Side-chain changes in a minibinder against a SocA-like Panacea domain

The starting design is a 78-residue minibinder that lays two helices against its target, the antitoxin SocA-like Panacea domain-containing protein. All structures here are models, and every binding outcome is predicted from them rather than measured.

Target sequence: MTIRQFADHVISVSNSKGNGITNLQLQKVMYFALGNYIRENGIDDLVFDVYTEPFEAWTYGPVVRSEYFRHKSFGRYTIRSNGEYNRNYINFDKYILKYMKKSPNELVEESHMHSTWLKNREAILRQVPIEYELEDLSRDFAI

Starting binder: NEEEERKELYEKLRAWFKKMGGQLKNKLIRLIKELIESGGKNAKEIIKKIKKVIRLMIFLAKFKKFVEEQEKEEEEQQ

In silico complex, binder last:
Amino acid sequence: MTIRQFADHVISVSNSKGNGITNLQLQKVMYFALGNYIRENGIDDLVFDVYTEPFEAWTYGPVVRSEYFRHKSFGRYTIRSNGEYNRNYINFDKYILKYMKKSPNELVEESHMHSTWLKNREAILRQVPIEYELEDLSRDFAI
Amino acid sequence: NEEEERKELYEKLRAWFKKMGGQLKNKLIRLIKELIESGGKNAKEIIKKIKKVIRLMIFLAKFKKFVEEQEKEEEEQQ
């Protein structure tokens, strides 16, 4: 299991609802789906195994670097891929559906209120990549 | 009513600490068994996972202590 497979799952779920998903929305939906899952379920095997590449704290909030560059060519438009639904990730679907409905600006603003982003704000604005560990996600979404 | 919401938060956090503590302990045990059974195959990757689990267990202990100290401090101010 990998974060890329999770990203492809999110794209598939969004497409199945007639909503395309942009690169920025994808990054934020993954972040909020994983964080809310941890808050409700802890760090089980699904969480531990899916987190193969960390989120980085960018100016516009958390981003999985390799996934951002994979979809960069679409710019601000929806990602033109089908994704791939993976039944191993079905327990994320309720969070994906909830957060895919929010605007990119709402998602960015909400992510900026989390303590990991806030306490590292100056480093992030200087474009020093700050990685989210599972501890950071656990703490940020628990409170 | 703010007091009731805070008490509910601490109750939820206590349940979460117990759940996550059990999850991490069980994961550590499984990884140690996997390392022993591997006969050295993939040992470097398994050890990496063990280190991550131990780091998470240390985080959980510290975070739990912090939350418990916050709750105790608030009770003493009443």
């Amino acid at each position: 299991m990998t974060i890329r497979q999770f990203a492809d799952h999110v794209i598939s779920v969004s497409n199945s609802k007639g909503n395309g998903i942009t690169n920025l929305q994808l990054q934020k939906v993954m972040y909020f789906a994983l964080g809310n899952y941890i808050r409700e379920n802890g760090i089980d095997d699904l969480v531990f195994d899916v987190y193969t590449e960390p989120f980085e704290a960018w100016t516009y909030g958390p981003v999985v670097r390799s996934e951002y560059f994979r979809h960069k060519s679409f710019g601000r438009y929806t990602i033109r891929s089908n994704g791939e639904y993976n039944r191993n990730y079905i327990n994320f679907d309720k969070y994906i559906l909830k957060y895919m409905k929010k605007s990119p600006n709402e998602l960015v603003e909400e992510s900026h209120m989390h303590s990991t982003w806030l306490k590292n704000r100056e480093a992030i604005l200087r474009q020093v990549p700050i990685e989210y560990e599972l501890e950071d996600l656990s703490r940020d979404f628990a409170i | 009513n703010e007091e009731e919401e805070r008490k509910e938060l601490y109750e939820k956090l206590r349940a979460w600490f117990k759940k996550m503590g059990g999850q991490l302990k069980n994961k550590l045990i499984r990884l140690i068994k996997e390392l022993i059974e591997s006969g050295g195959k993939n040992a470097k990757e398994i050890i990496k996972k063990i280190k991550k689990v131990i780091r998470l267990m240390i985080f959980l202990a510290k975070f739990k202590k912090f939350v418990e100290e916050q709750e105790k401090e608030e009770e003493e101010q009443q």

On the binder's first helix, W16 and Q23 hydrogen-bond to the target backbone, while K27 and R30 pair with target D45. On the second, L56 sits against target I43, F48 and L134, and F59 and F63 cover the target stretch from E135 to I143. Each variant is made from, and compared with, the best design so far, called the incumbent.

Changing Q to L at position 23, K to N at position 27 and F to Y at position 59 is predicted to diminish binding sharply. Leucine cannot reproduce Q23's hydrogen bonds to the backbone of target N41 and I43, and asparagine lacks the charge that pairs K27 with target D45 and D49. Either loss could matter, but the variant has no reliable bound model to inspect.

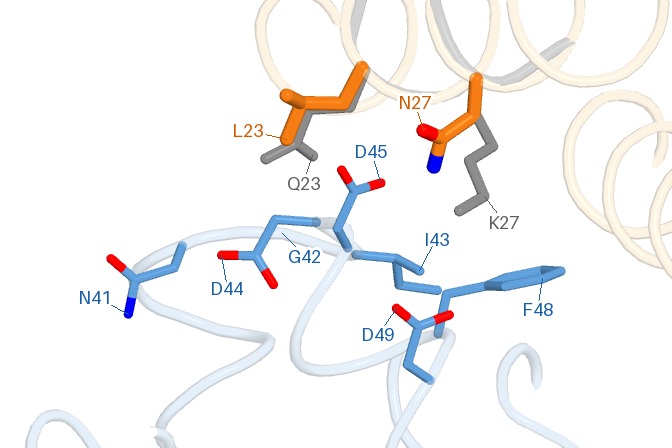
Q to L at position 23 and K to N at position 27 are overlaid on the earlier pose, with old side chains gray, new ones orange and target residues, including N41, I43, D45 and D49, blue. Here and below, any dashes link polar atoms that lie close in one sampled model; some don't hold up in repeat predictions, and the text doesn't count them.

A variant with K to T at position 27 and F to V at position 63 comes out far behind in the prediction. Its placement is uncertain. Threonine presumably forfeits the salt bridges to target D45 and D49, and valine offers target R139, A142 and I143 less surface than the ring does.

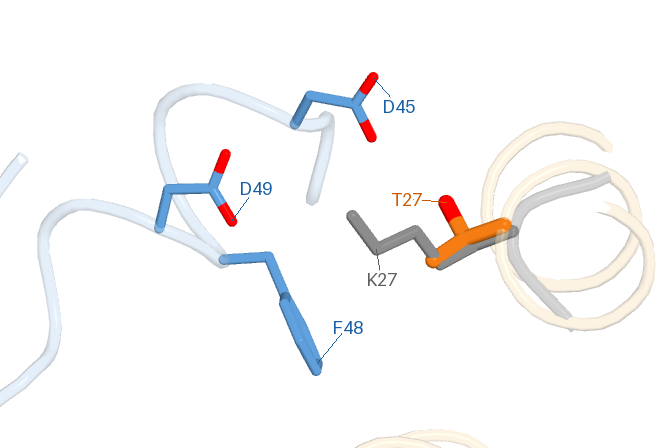
K to T at position 27 is overlaid on the earlier pose beside target D45, F48 and D49.

Together, W to T at position 16 and R to Y at position 55 are strongly disfavored by the calculation. No dependable complex emerges. Threonine is probably too short to replace W16 between target I38 and S138, and neutral tyrosine cannot keep the salt bridges to target E133 and E135.

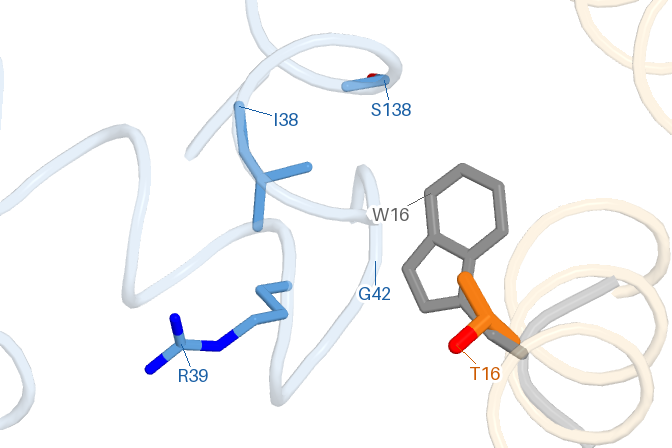
W to T at position 16 is overlaid on the earlier pose near target I38, R39 and S138.

With K to R at position 52 and F to W at position 63, the design is expected to be a weaker binder. Binder residue 52 moves its contact from target F48 to L134, and W63 gains target S138 but loses I143. Binder Q23 also loses target G42, and F59 loses S138, suggesting that the larger side chains unsettle the fit.

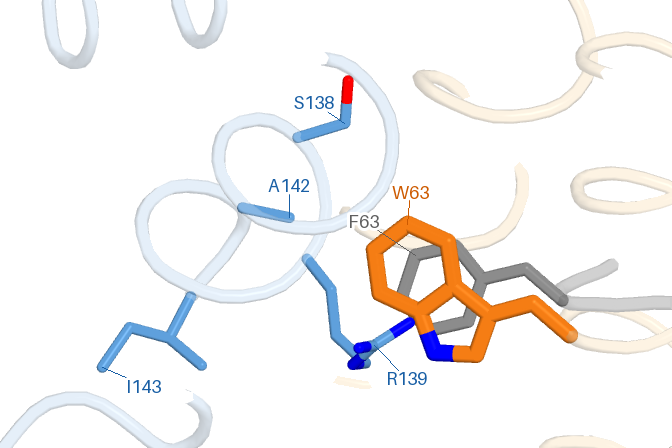
F to W at position 63 is shown with target S138, R139, A142 and I143.

The pairing of R to K at position 55 with F to E at position 66 is predicted to boost binding greatly. K55 keeps the salt bridge to target E135, though not to E133. Where F66 has no steady partner, E66 pairs with target R139, and binder L9, W16 and L24 pick up contacts with target I143, R39 and F48, respectively. The added charge pair is a plausible cause, although neither change is tested alone. Both carry forward in the new incumbent.

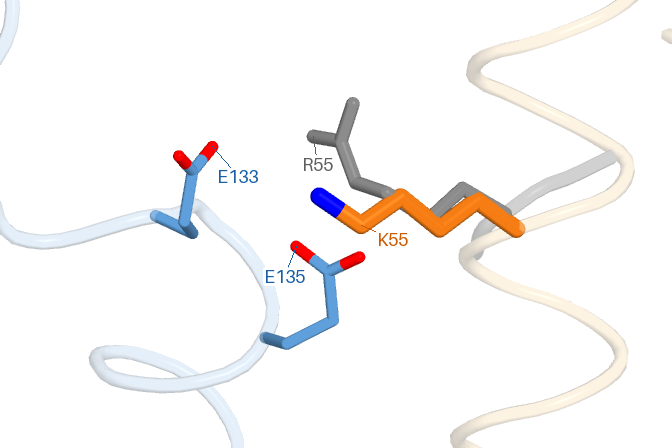
R to K at position 55 is shown with target E133 and E135.

Combining M to F at position 20, R to Y at position 30 and L to K at position 56 is computed to be highly unfavorable. The binder cannot be placed reliably. Lysine would put a charge among the hydrophobic target residues I43, F48 and L134, tyrosine gives up the salt bridge to target D45, and a rigid ring may fit target G42 and I43 less easily than methionine.

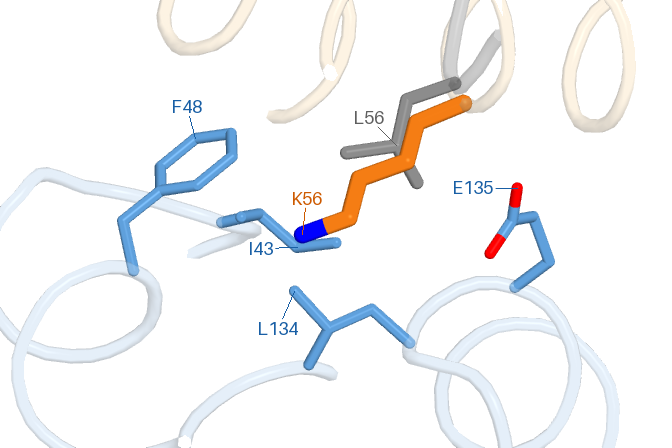
L to K at position 56 is overlaid on the earlier pose among target I43, F48, L134 and E135.

A variant with L to Y at position 9 and L to M at position 24 comes out ahead in the prediction. M24 reaches target I43 as well as F48, and binder F63 gains contact with target I143. Y9 only grazes target A142 and I143, whereas L9 rests on the latter. Fuller hydrophobic packing may explain the gain, and this pair joins the incumbent.

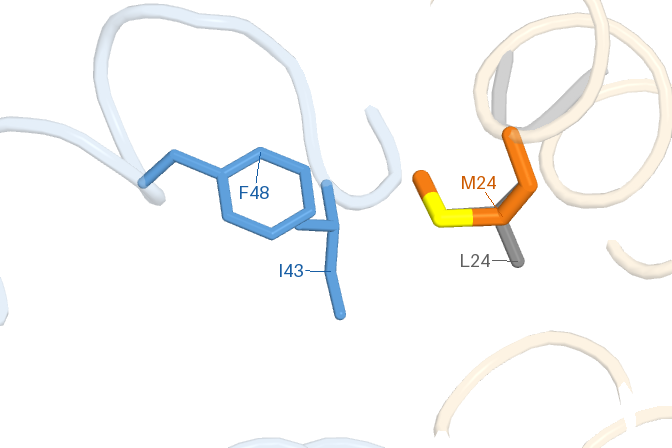
L to M at position 24 is shown with target I43 and F48.

The calculation strongly disfavors Q to N at position 23 with F to Y at position 63. The shorter amide still bonds to the backbone of target N41 but loses I43 and G42. Y63 retains only target R139, perhaps because its hydroxyl suits the nonpolar A142 and I143 poorly. Binder L13 also leaves target A142, although Y9 settles onto I143.

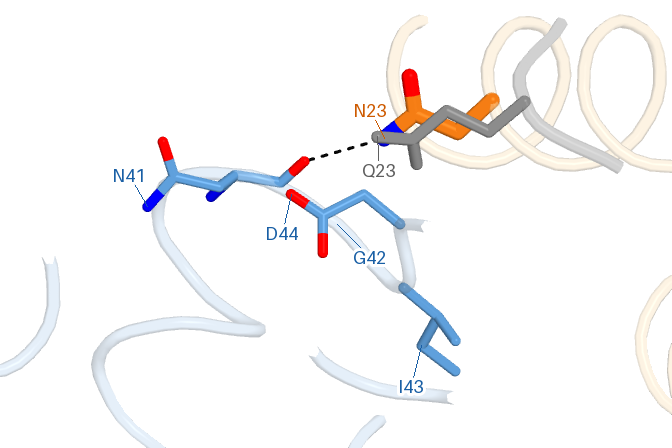
Q to N at position 23 is shown with target N41, G42, I43 and D44.

Changing K to R at position 55 and F to L at position 63 is expected to give a much weaker binder. There is no trustworthy bound structure. Since R55 pairs with target glutamates in the starting design, suspicion falls more on removing the ring that covers target R139, A142 and I143.

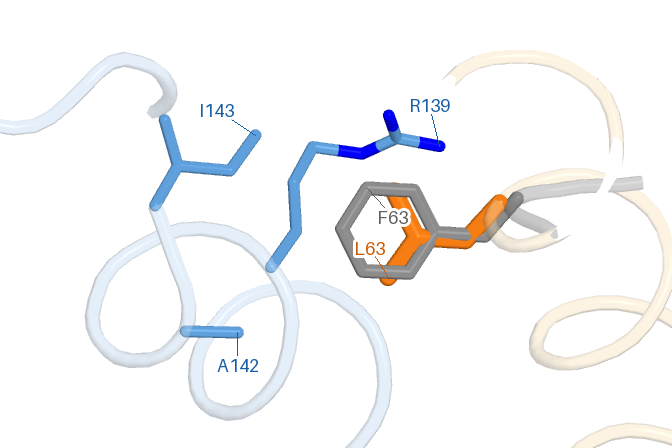
F to L at position 63 is overlaid on the earlier pose beside target R139, A142 and I143.

K to S at position 19, along with F to E at position 63, is predicted to diminish binding greatly. The binding geometry is unresolved. Serine likely falls short of K19's contacts with target E40 and N41, while glutamate, despite the nearby target R139, would bring charge against nonpolar A142 and I143.

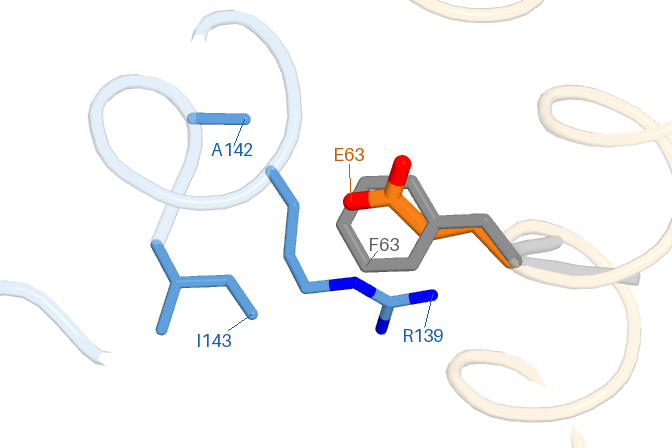
F to E at position 63 is overlaid on the earlier pose near target R139, A142 and I143.

The variant carrying F to H at position 63 and E to Q at position 66 falls far behind in the prediction. Its contacts cannot be read with confidence. Histidine is smaller and more polar than the ring it replaces, and glutamine removes the charge that pairs with target R139.

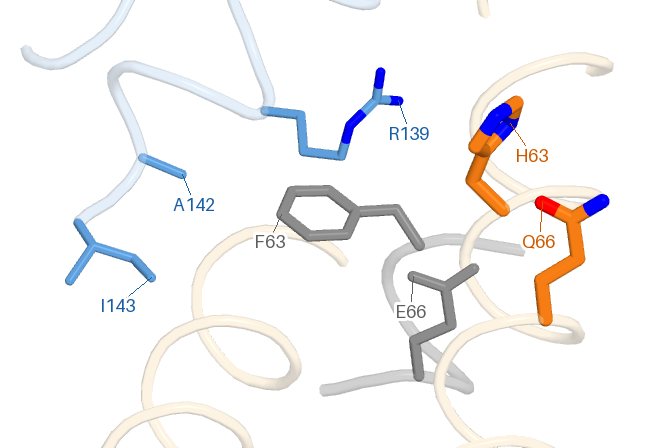
F to H at position 63 and E to Q at position 66 are shown with target R139, A142 and I143.

Q to V at position 23 plus F to Y at position 59 is computed to be very unfavorable. The model settles on no clear arrangement. Valine's side chain cannot hydrogen-bond to the target loop, and the added hydroxyl may crowd the spot where F59 meets target E135, S138 and R139.

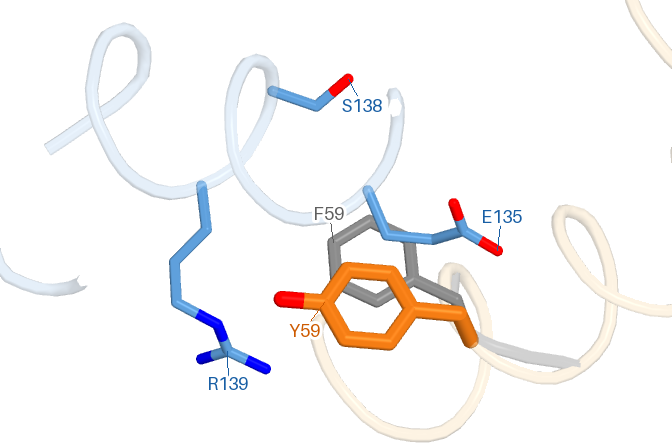
F to Y at position 59 is overlaid on the earlier pose beside target E135, S138 and R139.

A much weaker binder is expected from Q to T at position 23 with R to Y at position 30. Placement is again doubtful. Threonine is polar but probably too short to span the backbone of target N41 and I43, and tyrosine offers target D45 no positive charge.

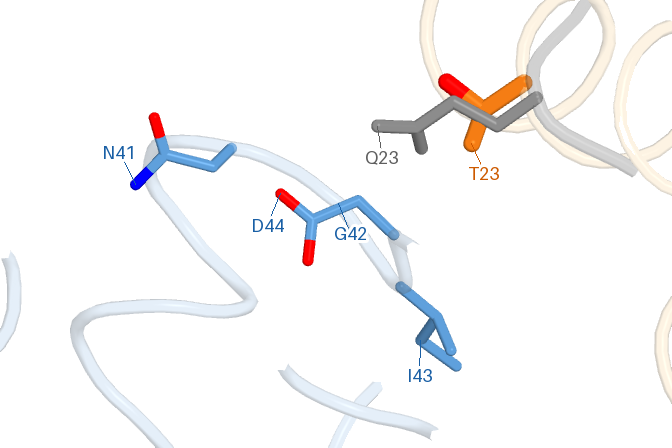
Q to T at position 23 is shown with target N41, G42, I43 and D44.

Changing Q to Y at position 23, F to H at position 59 and E to W at position 66 is heavily disfavored by the calculation. With no credible complex, the causes cannot be separated. The variant replaces the amide bonded to the target loop, the nonpolar ring against target E135 and S138, and the acid paired with target R139.

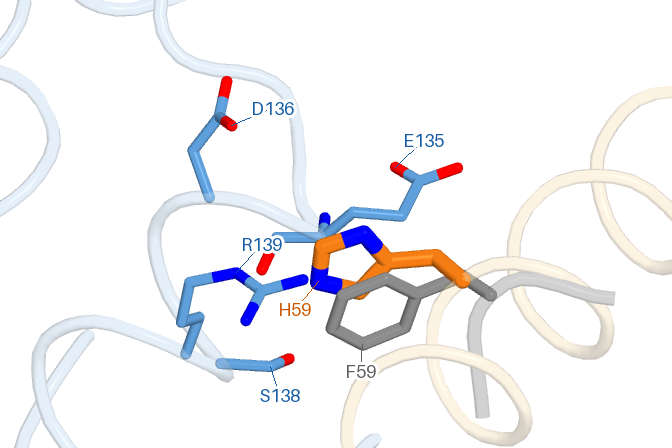
F to H at position 59 is overlaid on the earlier pose near target E135, D136, S138 and R139.

Changing W to Y at position 16, M to L at position 20 and M to L at position 24 is favored by the calculation. Y16 trades tryptophan's hydrogen bonds to the backbone of target I38 and R39 for one to S138, while lying against I38, R39 and A142. L20 keeps target I43 but loses G42, L24 keeps target F48 but loses I43, and Y9 gains target I143. The new hydrogen bond may help, but the contacts do not single out a cause. All three changes enter the incumbent.

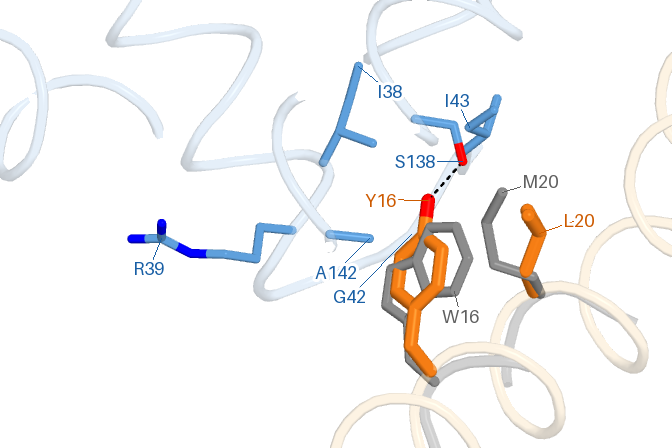
W to Y at position 16 and M to L at position 20 are shown with target I38, R39, I43, S138 and A142.

Y to L at position 16 with K to G at position 55 is predicted to diminish binding severely. No convincing bound model results. Leucine has no hydroxyl for target S138, and glycine removes the salt bridges to target E133 and E135 and may also loosen the binder's helix.

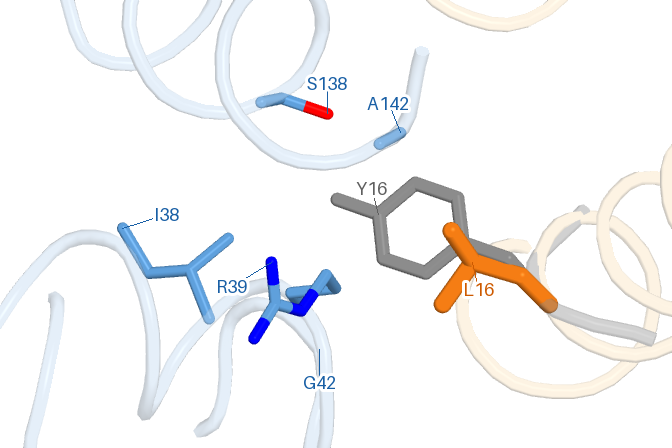
Y to L at position 16 is overlaid on the earlier pose among target I38, R39, S138 and A142.

The best design overall differs from the start by Y9, Y16, L20, K55 and E66, with position 24 back at leucine. It is expected to be a much stronger binder than the starting design.

Final binder: NEEEERKEYYEKLRAYFKKLGGQLKNKLIRLIKELIESGGKNAKEIIKKIKKVIKLMIFLAKFKKEVEEQEKEEEEQQ

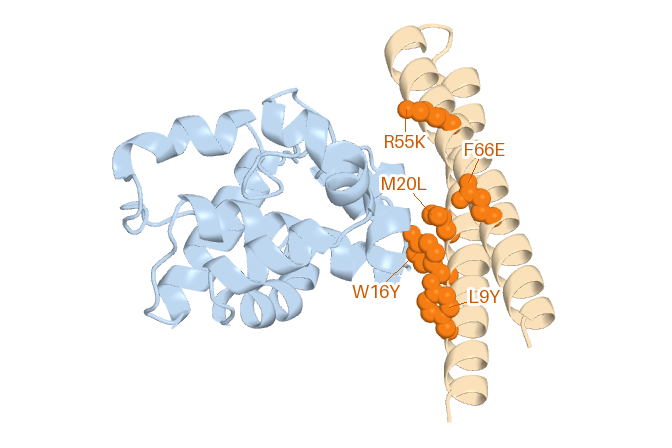
The whole final complex shows the target in pale blue and the binder in pale orange, with side chains that differ from the start as orange spheres.

The predictions favor a hydrophobic center, with binder L20, L24, V53 and L56 covering the patch around target I43 and F48, and phenylalanines at 59 and 63 along target E135 to I143. They also favor an aromatic hydrogen-bond donor at 16, tyrosine in the best design, and a glutamine at 23 long enough to reach the backbone of both target N41 and I43. Around this center, the preferred design matches charges: binder K27 and R30 with target D45, K55 with target E133 and E135, and E66 with target R139.

Because the changes come in groups, each positional preference is an inference. On that footing, the calculations argue against replacing binder Q23, F59 or F63, dropping the ring at 16, burying a charge at 56, or neutralizing the side chains that form the salt bridges.